The binder covers a patch on DNA primase from Paenibacillaceae made up of a helix rich in charged residues, the strand beside it and the neighbouring loops, with a second helix at the edge. The binder is a nanobody, and its residues are numbered sequentially along the chain rather than by an antibody scheme.

Target sequence: MSIYIVVEGKNDRIKLRRLLSSEITILCTFGTLNAVKLECLRDRIHDDEVFLFMDNDSSGKKIRGVLRDAFPDAQHLYTRRGYAGVEGTPDEYLIAQLEKAALDEFIIY

Starting nanobody: QVQLQESGGGLVQAGGSLRLSCAASGRTDDLGLMGWFRQAPGKEREFVAAVTWSGRNTYNADSVKGRFTISRDNAKNTVSLQMNSLKPEDTAVYYCAAAELGLSPSSGDGYWGQGTQVTVSS

Structure prediction before any mutation:
Amino acid sequence: MSIYIVVEGKNDRIKLRRLLSSEITILCTFGTLNAVKLECLRDRIHDDEVFLFMDNDSSGKKIRGVLRDAFPDAQHLYTRRGYAGVEGTPDEYLIAQLEKAALDEFIIY
Amino acid sequence: QVQLQESGGGLVQAGGSLRLSCAASGRTDDLGLMGWFRQAPGKEREFVAAVTWSGRNTYNADSVKGRFTISRDNAKNTVSLQMNSLKPEDTAVYYCAAAELGLSPSSGDGYWGQGTQVTVSS
Repeated sequence: MSIYIVVEGKNDRIKLRRLLSSEITILCTFGTLNAVKLECLRDRIHDDEVFLFMDNDSSGKKIRGVLRDAFPDAQHLYTRRGYAGVEGTPDEYLIAQLEKAALDEFIIY
Repeated sequence: QVQLQESGGGLVQAGGSLRLSCAASGRTDDLGLMGWFRQAPGKEREFVAAVTWSGRNTYNADSVKGRFTISRDNAKNTVSLQMNSLKPEDTAVYYCAAAELGLSPSSGDGYWGQGTQVTVSS
């Protein structure tokens, strides 16, 4: 059983990578999803546990909508409006969100 | 940083078979899609086949369906293309390609090998 977090881009992944143990796999959408990208994500994640950590802006909401349909059991994590996405969110805010999602055993304090 | 190295190209008679291999090295854990493109002289690079991370989903161009089989071994970080019933029109440079998601010749997110020549004589 693997645990996945999906973010939008490389810098979001770099930010979270510093806060999380290697047991969590962090995947990127790299912008707008199409049918092939979505198939690749479904293939990798399959029925494992997944957390959707998209930016809290119009682009992130569109991507989250597509992913919600594809992964209806996924848990959702959010940034605060006014932060520049996951990349631009302070570490302590990210940690609080991860703790709310019960991922605290994987956090590197 | 991913590096891709092709092998297995060569000269073969029509109706024959070849097996291409591509070894991936570097940060390979995130490669959600690997595959092959080819380019014949004077033509645009065209898609041949691709396989997803688990190996469960494969894609083939119509021109090679039933003749080419793509497979992937994540323990060895390799993707292979078994090419059967080869025709002179299969003659091309074959390029290994990989990306975290989707493959596109124009995408900046993919990795490419240097290519291996396949020549099918009549």

At the start, the nanobody's CDR1 lies by target R13, C40 and R44, CDR2 gathers around target D43, and CDR3 reaches toward target R13, F30 and L41. Every structure and every effect of a swap described here is computed, not measured. Each mutant is built on the best design so far, called the parent, and compared with it. Swaps are always in the nanobody.

### Mutant 1: G102→L

If G102→L is made, the nanobody is predicted to bind the target worse. In the parent, this CDR3 glycine only grazes target V36 and C40, while leucine settles against V36. An added hydrophobic contact would normally be welcome, so the contacts don't explain the loss. The starting design remains the parent.

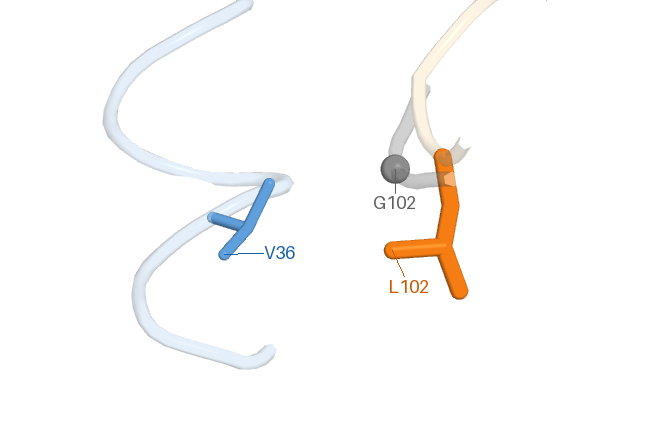
G102→L beside target V36, with the old residue in gray, the new one in orange and the target in blue, as in the other close-ups. Here and below, any dashes link polar atoms that lie close in one sampled model; the text follows the consensus of the predictions, so the two can differ.

### Mutant 2: D29→E/S54→T/Y59→W/G102→A

The D29→E/S54→T/Y59→W/G102→A mutant behaves as a weaker binder in the model. In CDR1, E29 keeps the backbone hydrogen bond to target R44. In CDR2, T54 preserves serine's hydrogen bonds to target D43 and also leans against it, while W59 rests on target E39, which tyrosine only brushed. In CDR3, A102 loses glycine's faint contacts. Nothing here looks plainly damaging, and no single swap can be blamed. All four are dropped.

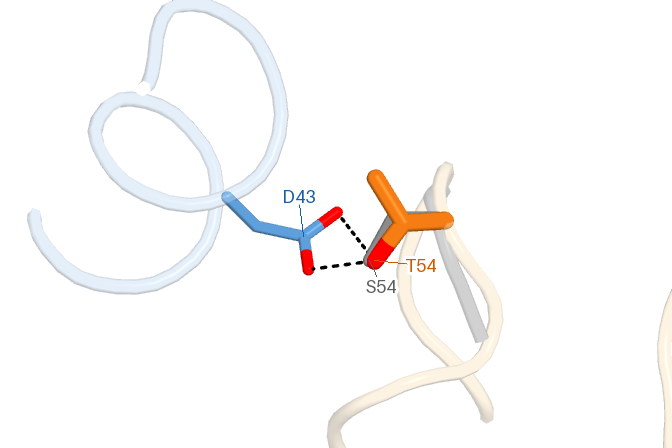
The S54→T swap next to target D43.

### Mutant 3: L101→K

Let's talk about L101→K, which is predicted to hurt binding badly. The parent's CDR3 leucine nestles among target T29, K37 and L41. With lysine there, the model cannot place the nanobody reliably, so there are no new contacts to read. The likely trouble is that a positive charge now has to fill a largely nonpolar spot, right beside the target's own K37. Leucine stays.

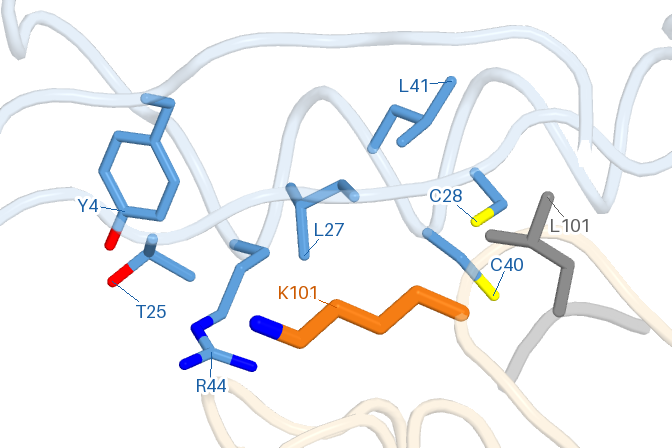
L101→K laid onto the parent's pose, with target Y4, T25, L27, C28, C40, L41 and R44.

### Mutant 4: E100→F

The nanobody bearing E100→F is expected to stick to the target far worse than the parent. This CDR3 glutamate forms a salt bridge with target R13 and lies against target F30. Phenylalanine keeps the F30 contact but cannot pair with the arginine. Next door, the nanobody's L101 gains target L27 while losing T29 and K37. The missing salt bridge and the altered seating of the leucine probably both cost something, and the swap is discarded.

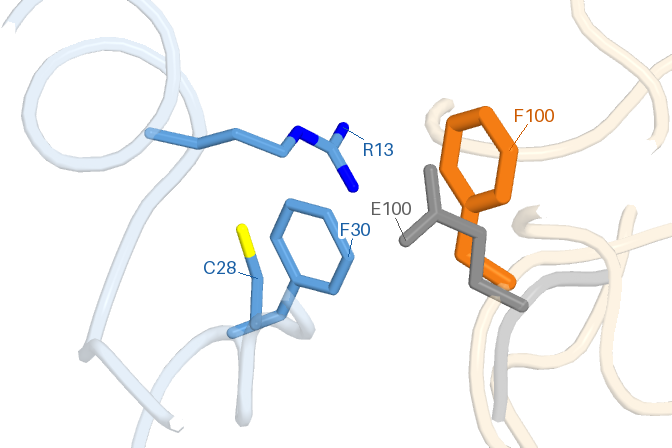
E100→F with target R13, C28 and F30.

### Mutant 5: D30→K

With D30→K in place, the modelled nanobody engages the target less well than the parent does. D30, in CDR1, is another salt-bridge partner of target R13. Lysine turns that attraction into a meeting of positive charges, which is the natural explanation for the loss. Together with mutant 4, this suggests that R13 is best met by acidic side chains. The aspartate is retained.

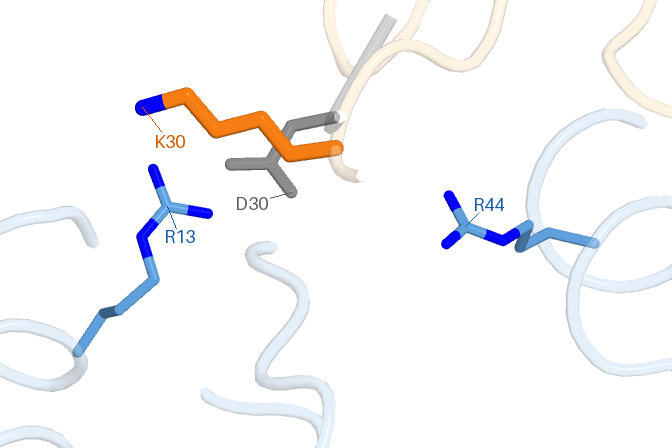
D30→K with target R13 and R44.

### Mutant 6: G32→S

So here's the deal with G32→S: predicted binding is about the same. The CDR1 glycine just skims target C40, and serine makes similarly light contact with C40 and R44. There seems to be room for a small side chain, but serine forms no hydrogen bond to the target. The parent is unchanged.

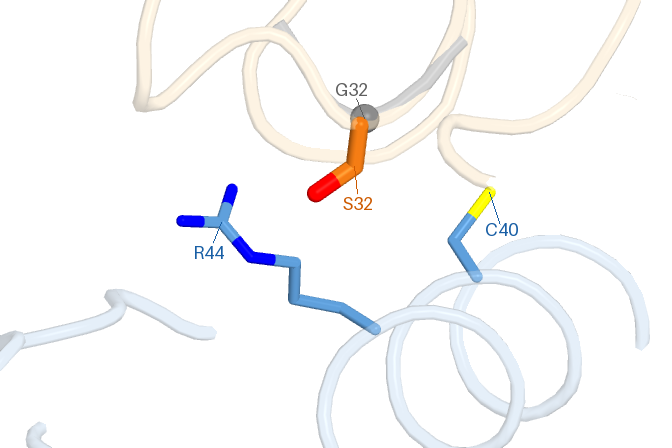
G32→S with target C40 and R44.

### Mutant 7: T52→N

If T52→N is made, the nanobody is expected to bind worse. This CDR2 threonine both hydrogen-bonds to target D43 and sits snugly against it, whereas asparagine keeps only the hydrogen bond.

The change spreads. The nanobody loses the contact of L33 with target C40, the hydrogen bond from N57 to D43 and the contact of L101 with T29. In exchange, its L101 meets target C40 and R44, and its L103 meets F30. Threonine's compact, branched shape may therefore matter as well as its hydroxyl, and T52 stays.

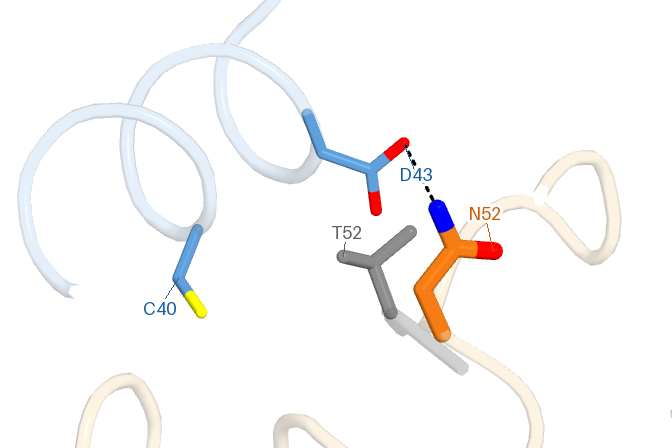
T52→N with target C40 and D43.

### Mutant 8: S54→R

The S54→R mutant comes out as an improved binder in the prediction. Serine, in CDR2, hydrogen-bonds to target D43 through both backbone and side chain. Arginine keeps the backbone bond and reaches much farther. It hydrogen-bonds to the target backbone at D43 and R44, lies along D43 and H46, and forms a salt bridge with D48.

Nearby, the nanobody's R56 gains a backbone hydrogen bond and close contact with D43, and T52 meets C40, although N57 gives up its bond to D43. The new arginine does come close to the like charge of target R44, but its reach to the end of the helix and the acidic loop beyond appears to outweigh that. This mutant becomes the parent.

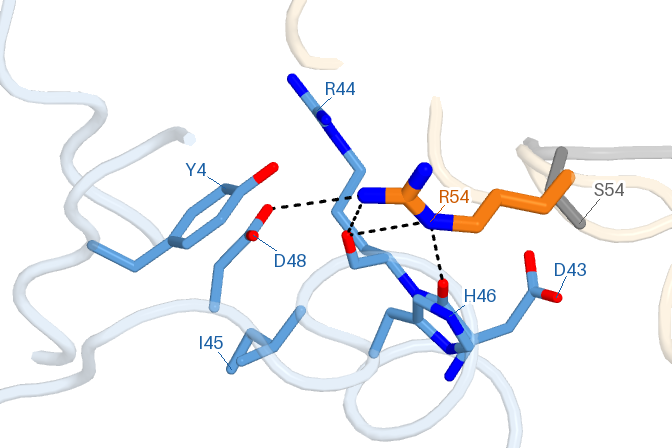
S54→R with target Y4, D43, R44, I45, H46 and D48.

### Mutant 9: G102→L

Now take G102→L on the parent carrying R54: it is predicted to hurt binding. Glycine again grazes target V36 and C40, but this time leucine finds no lasting contact at all. The swap has now lost both with and without a V36 contact, which hints that the cost lies in the loop, perhaps in a backbone shape that glycine adopts more easily. The parent stands.

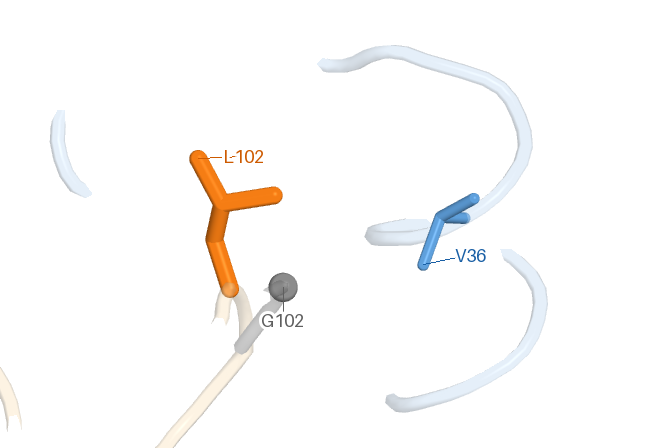
G102→L on the R54 parent, with target V36.

### Mutant 10: G32→N/L33→I/N57→K/G102→L

The nanobody bearing G32→N/L33→I/N57→K/G102→L is predicted to hold the target better than the parent. In CDR1, N32 hydrogen-bonds to target R44, where glycine only skimmed C40, and I33 takes over leucine's contact with C40. In CDR2, asparagine lightly touched target E39 and D43, and K57 brushes just E39. L102 again has no persistent partner.

Elsewhere, the nanobody's D29 gains a salt bridge to target R44, G55 gains a backbone hydrogen bond to D43, and L101 reaches F30, while Y59 loses a hydrogen bond to E39. Fuller pairing of R44 is a plausible source of the gain, but no swap can be credited individually. G102→L lost twice on its own, so it may just be riding along. All four swaps pass into the new parent.

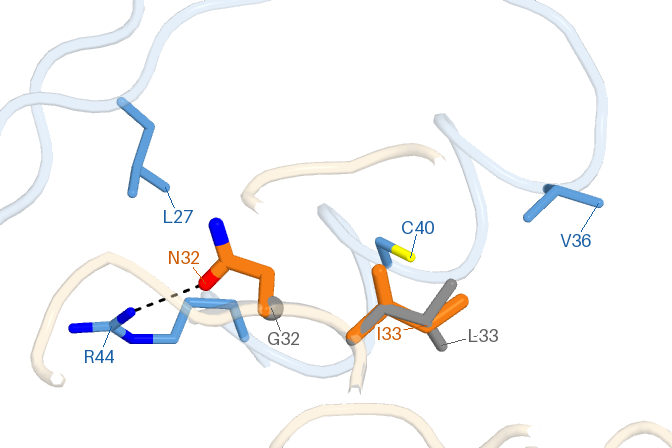
L33→I and G32→N with target L27, V36, C40 and R44.

### Mutant 11: T52→A

With T52→A in place, the target is predicted to be engaged far worse than by the parent. Threonine now fits against target C40 and D43 and hydrogen-bonds to D43. Alanine lacks both the hydroxyl and the branch, and the model finds no convincing arrangement for the complex. Asparagine kept the hydrogen bond and suffered less, albeit on an earlier parent, so bonding and fit both seem to count. The swap is rejected.

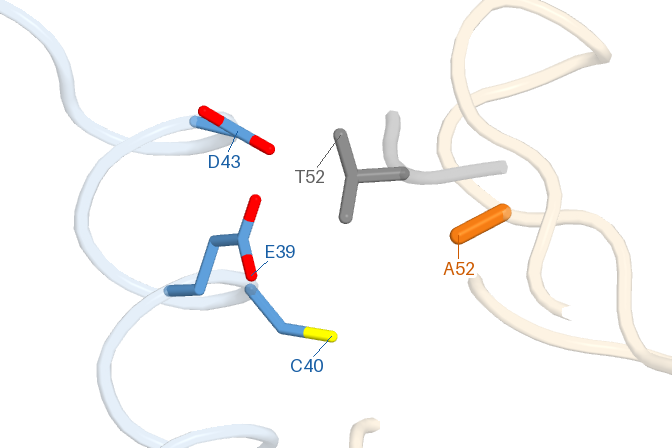
T52→A with target E39, C40 and D43.

### Mutant 12: L31→I

Here's the deal with L31→I: the model has it binding about as well as the parent. Neither side chain makes a sustained contact with the target from this CDR1 position. The salt bridge between the nanobody's D29 and target R44 disappears without an evident penalty, a reason not to lean too hard on that bridge when explaining mutant 10. L31 is kept.

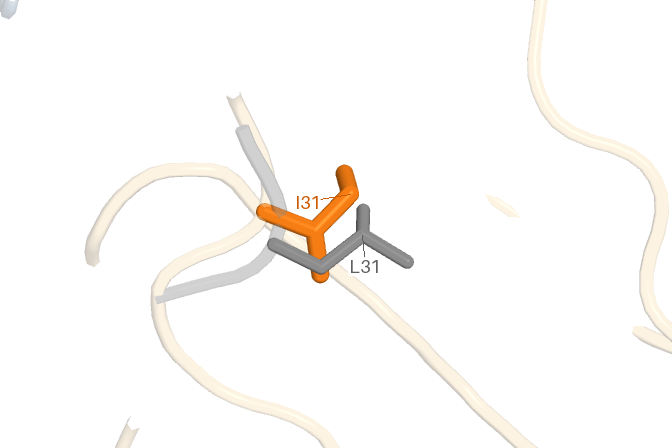
L31→I, with no target residue close enough to be drawn.

### Mutant 13: A99→G

If A99→G is made, the nanobody is predicted to bind equally well. This CDR3 position has no regular contact with the target as either alanine or glycine. Although it directly precedes E100 and L101, removing its methyl group seems to matter little. The parent keeps its alanine.

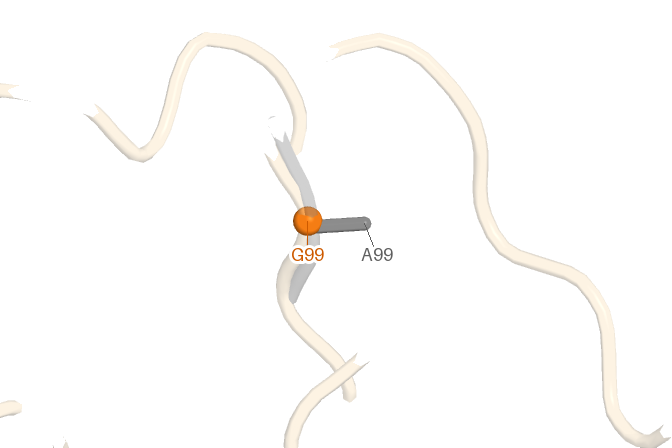
A99→G, with no target residue near enough to be shown.

### Mutant 14: G55→Q

The G55→Q mutant behaves as a severely compromised binder in the model. The parent's CDR2 glycine makes a backbone hydrogen bond to target D43, and the mutant yields no trustworthy pose. Glutamine could in principle make the same backbone bond, so the problem is more likely one of shape. Glycine may allow the tight turn that wraps CDR2 around D43, or there may be no room for a side chain. G55 stays.

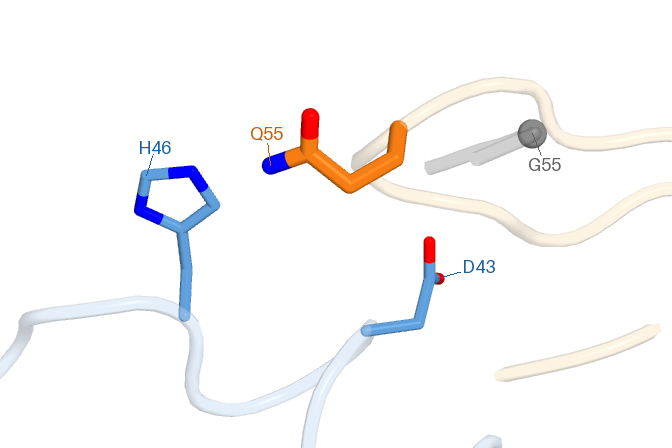
G55→Q with target D43 and H46.

### Mutant 15: W53→Q

Let's look at W53→Q, which is expected to weaken binding. Like tryptophan, glutamine makes a backbone hydrogen bond from CDR2 to target D43 and rests against target R44. The nanobody's R54 picks up a hydrogen bond to target Y4, while G55 loses its bond to D43. A broad aromatic ring probably covers the arginine better than a slim amide does, and it may also help hold the loop in shape. Tryptophan is retained.

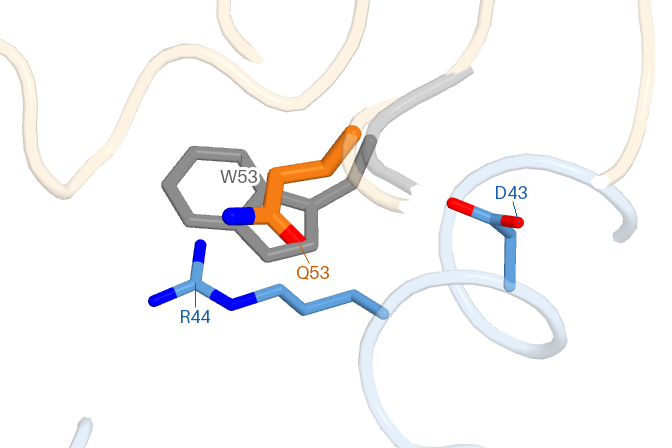
W53→Q with target D43 and R44.

### Mutant 16: D109→Y

The nanobody bearing D109→Y is predicted to stick to the target better than the parent. This CDR3 aspartate only brushes target K10, and tyrosine has no consistent target contact. The gains turn up at the nanobody's L103, which makes a backbone hydrogen bond to target N34 and settles against N34 and K37. Meanwhile, Y59 loses a contact with target V36. The benefit looks indirect, perhaps because tyrosine changes how CDR3 is held. This mutant becomes the parent.

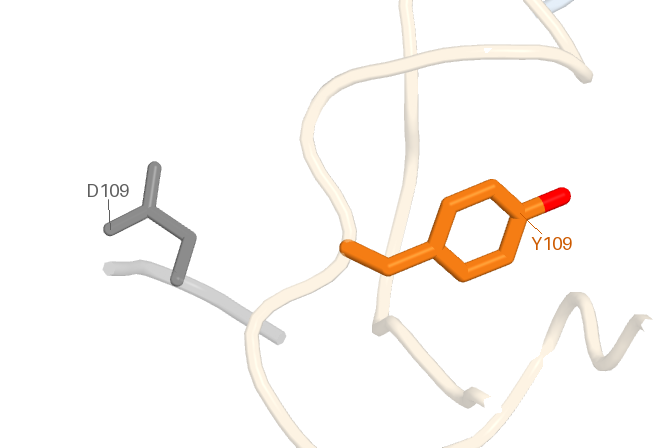
D109→Y with the old binder laid onto the new pose, and no target residue close enough to be drawn.

### Mutant 17: T52→R/R54→I/Y59→D/S104→D

With T52→R/R54→I/Y59→D/S104→D in place, the target is predicted to be engaged far worse than by the parent, and no dependable pose emerges. In CDR2, a bulky arginine replaces the threonine fitted against target C40 and D43. Isoleucine cannot reproduce the side-chain hydrogen bonds of R54 or its salt bridge to target D48. Aspartate at 59 puts an acid where tyrosine hydrogen-bonds to the acidic target E39. In CDR3, S104 only grazed target V36. Several of these swaps could be harmful, but their effects cannot be separated, and none is kept.

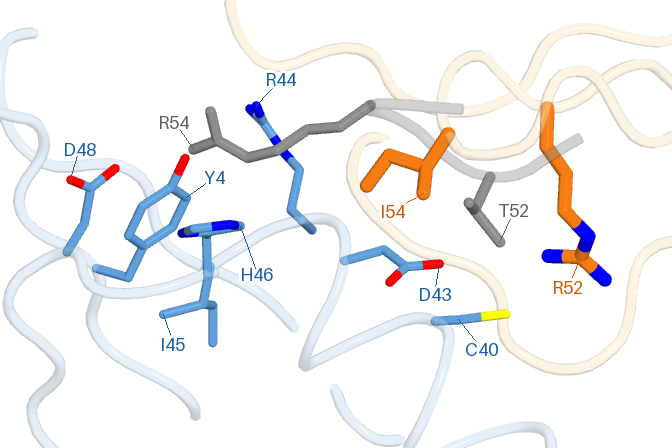
R54→I and T52→R with target Y4, C40, D43, R44, I45, H46 and D48.

### The best design and what the target wants

The best design is mutant 16, which carries G32→N/L33→I/S54→R/N57→K/G102→L/D109→Y. Its predicted binding is far better than that of the starting nanobody, and the model is confident about its interface.

Final nanobody: QVQLQESGGGLVQAGGSLRLSCAASGRTDDLNIMGWFRQAPGKEREFVAAVTWRGRKTYNADSVKGRFTISRDNAKNTVSLQMNSLKPEDTAVYYCAAAELLLSPSSGYGYWGQGTQVTVSS

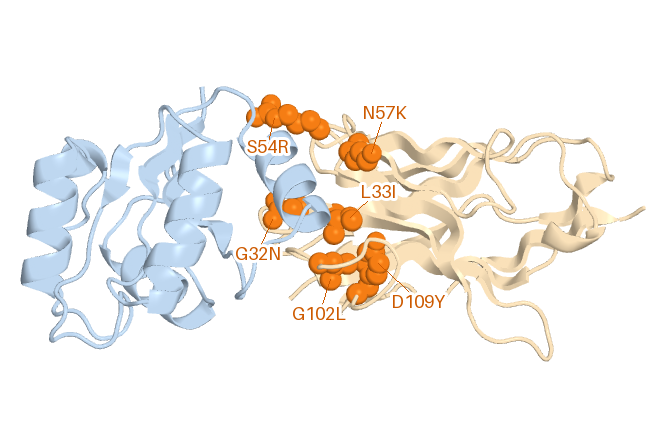
The whole final complex, with the target in pale blue, the binder in pale orange and the side chains that differ from the start as orange spheres.

The predictions favor a CDR2 that wraps target D43 in hydrogen bonds, many of them from the backbone. On the nanobody, that means a compact, hydroxyl-bearing threonine at 52, tryptophan at 53 against target R44, and glycine at 55. At 54 they favor a long, positive arginine that can reach target H46 and D48.

They also favor acids at nanobody positions 30 and 100 to meet target R13, and a hydrophobic leucine at 101 among target T29, K37, C40 and L41. Nanobody N32 against target R44, I33 against C40 and K57 against E39 belong to the best design, but were only tested as part of a group. Tyrosine at 109 is favored too, apparently because it helps L103 meet target N34 and K37.

The changes to avoid, by these predictions, are removing or reversing the negative charges facing target R13, putting lysine at nanobody position 101, and replacing T52, W53 or G55. Leucine at 102 is disfavored on its own, despite its place in the final sequence. The small swaps tried singly at 31, 32 and 99 are tolerated, but bring no predicted gain.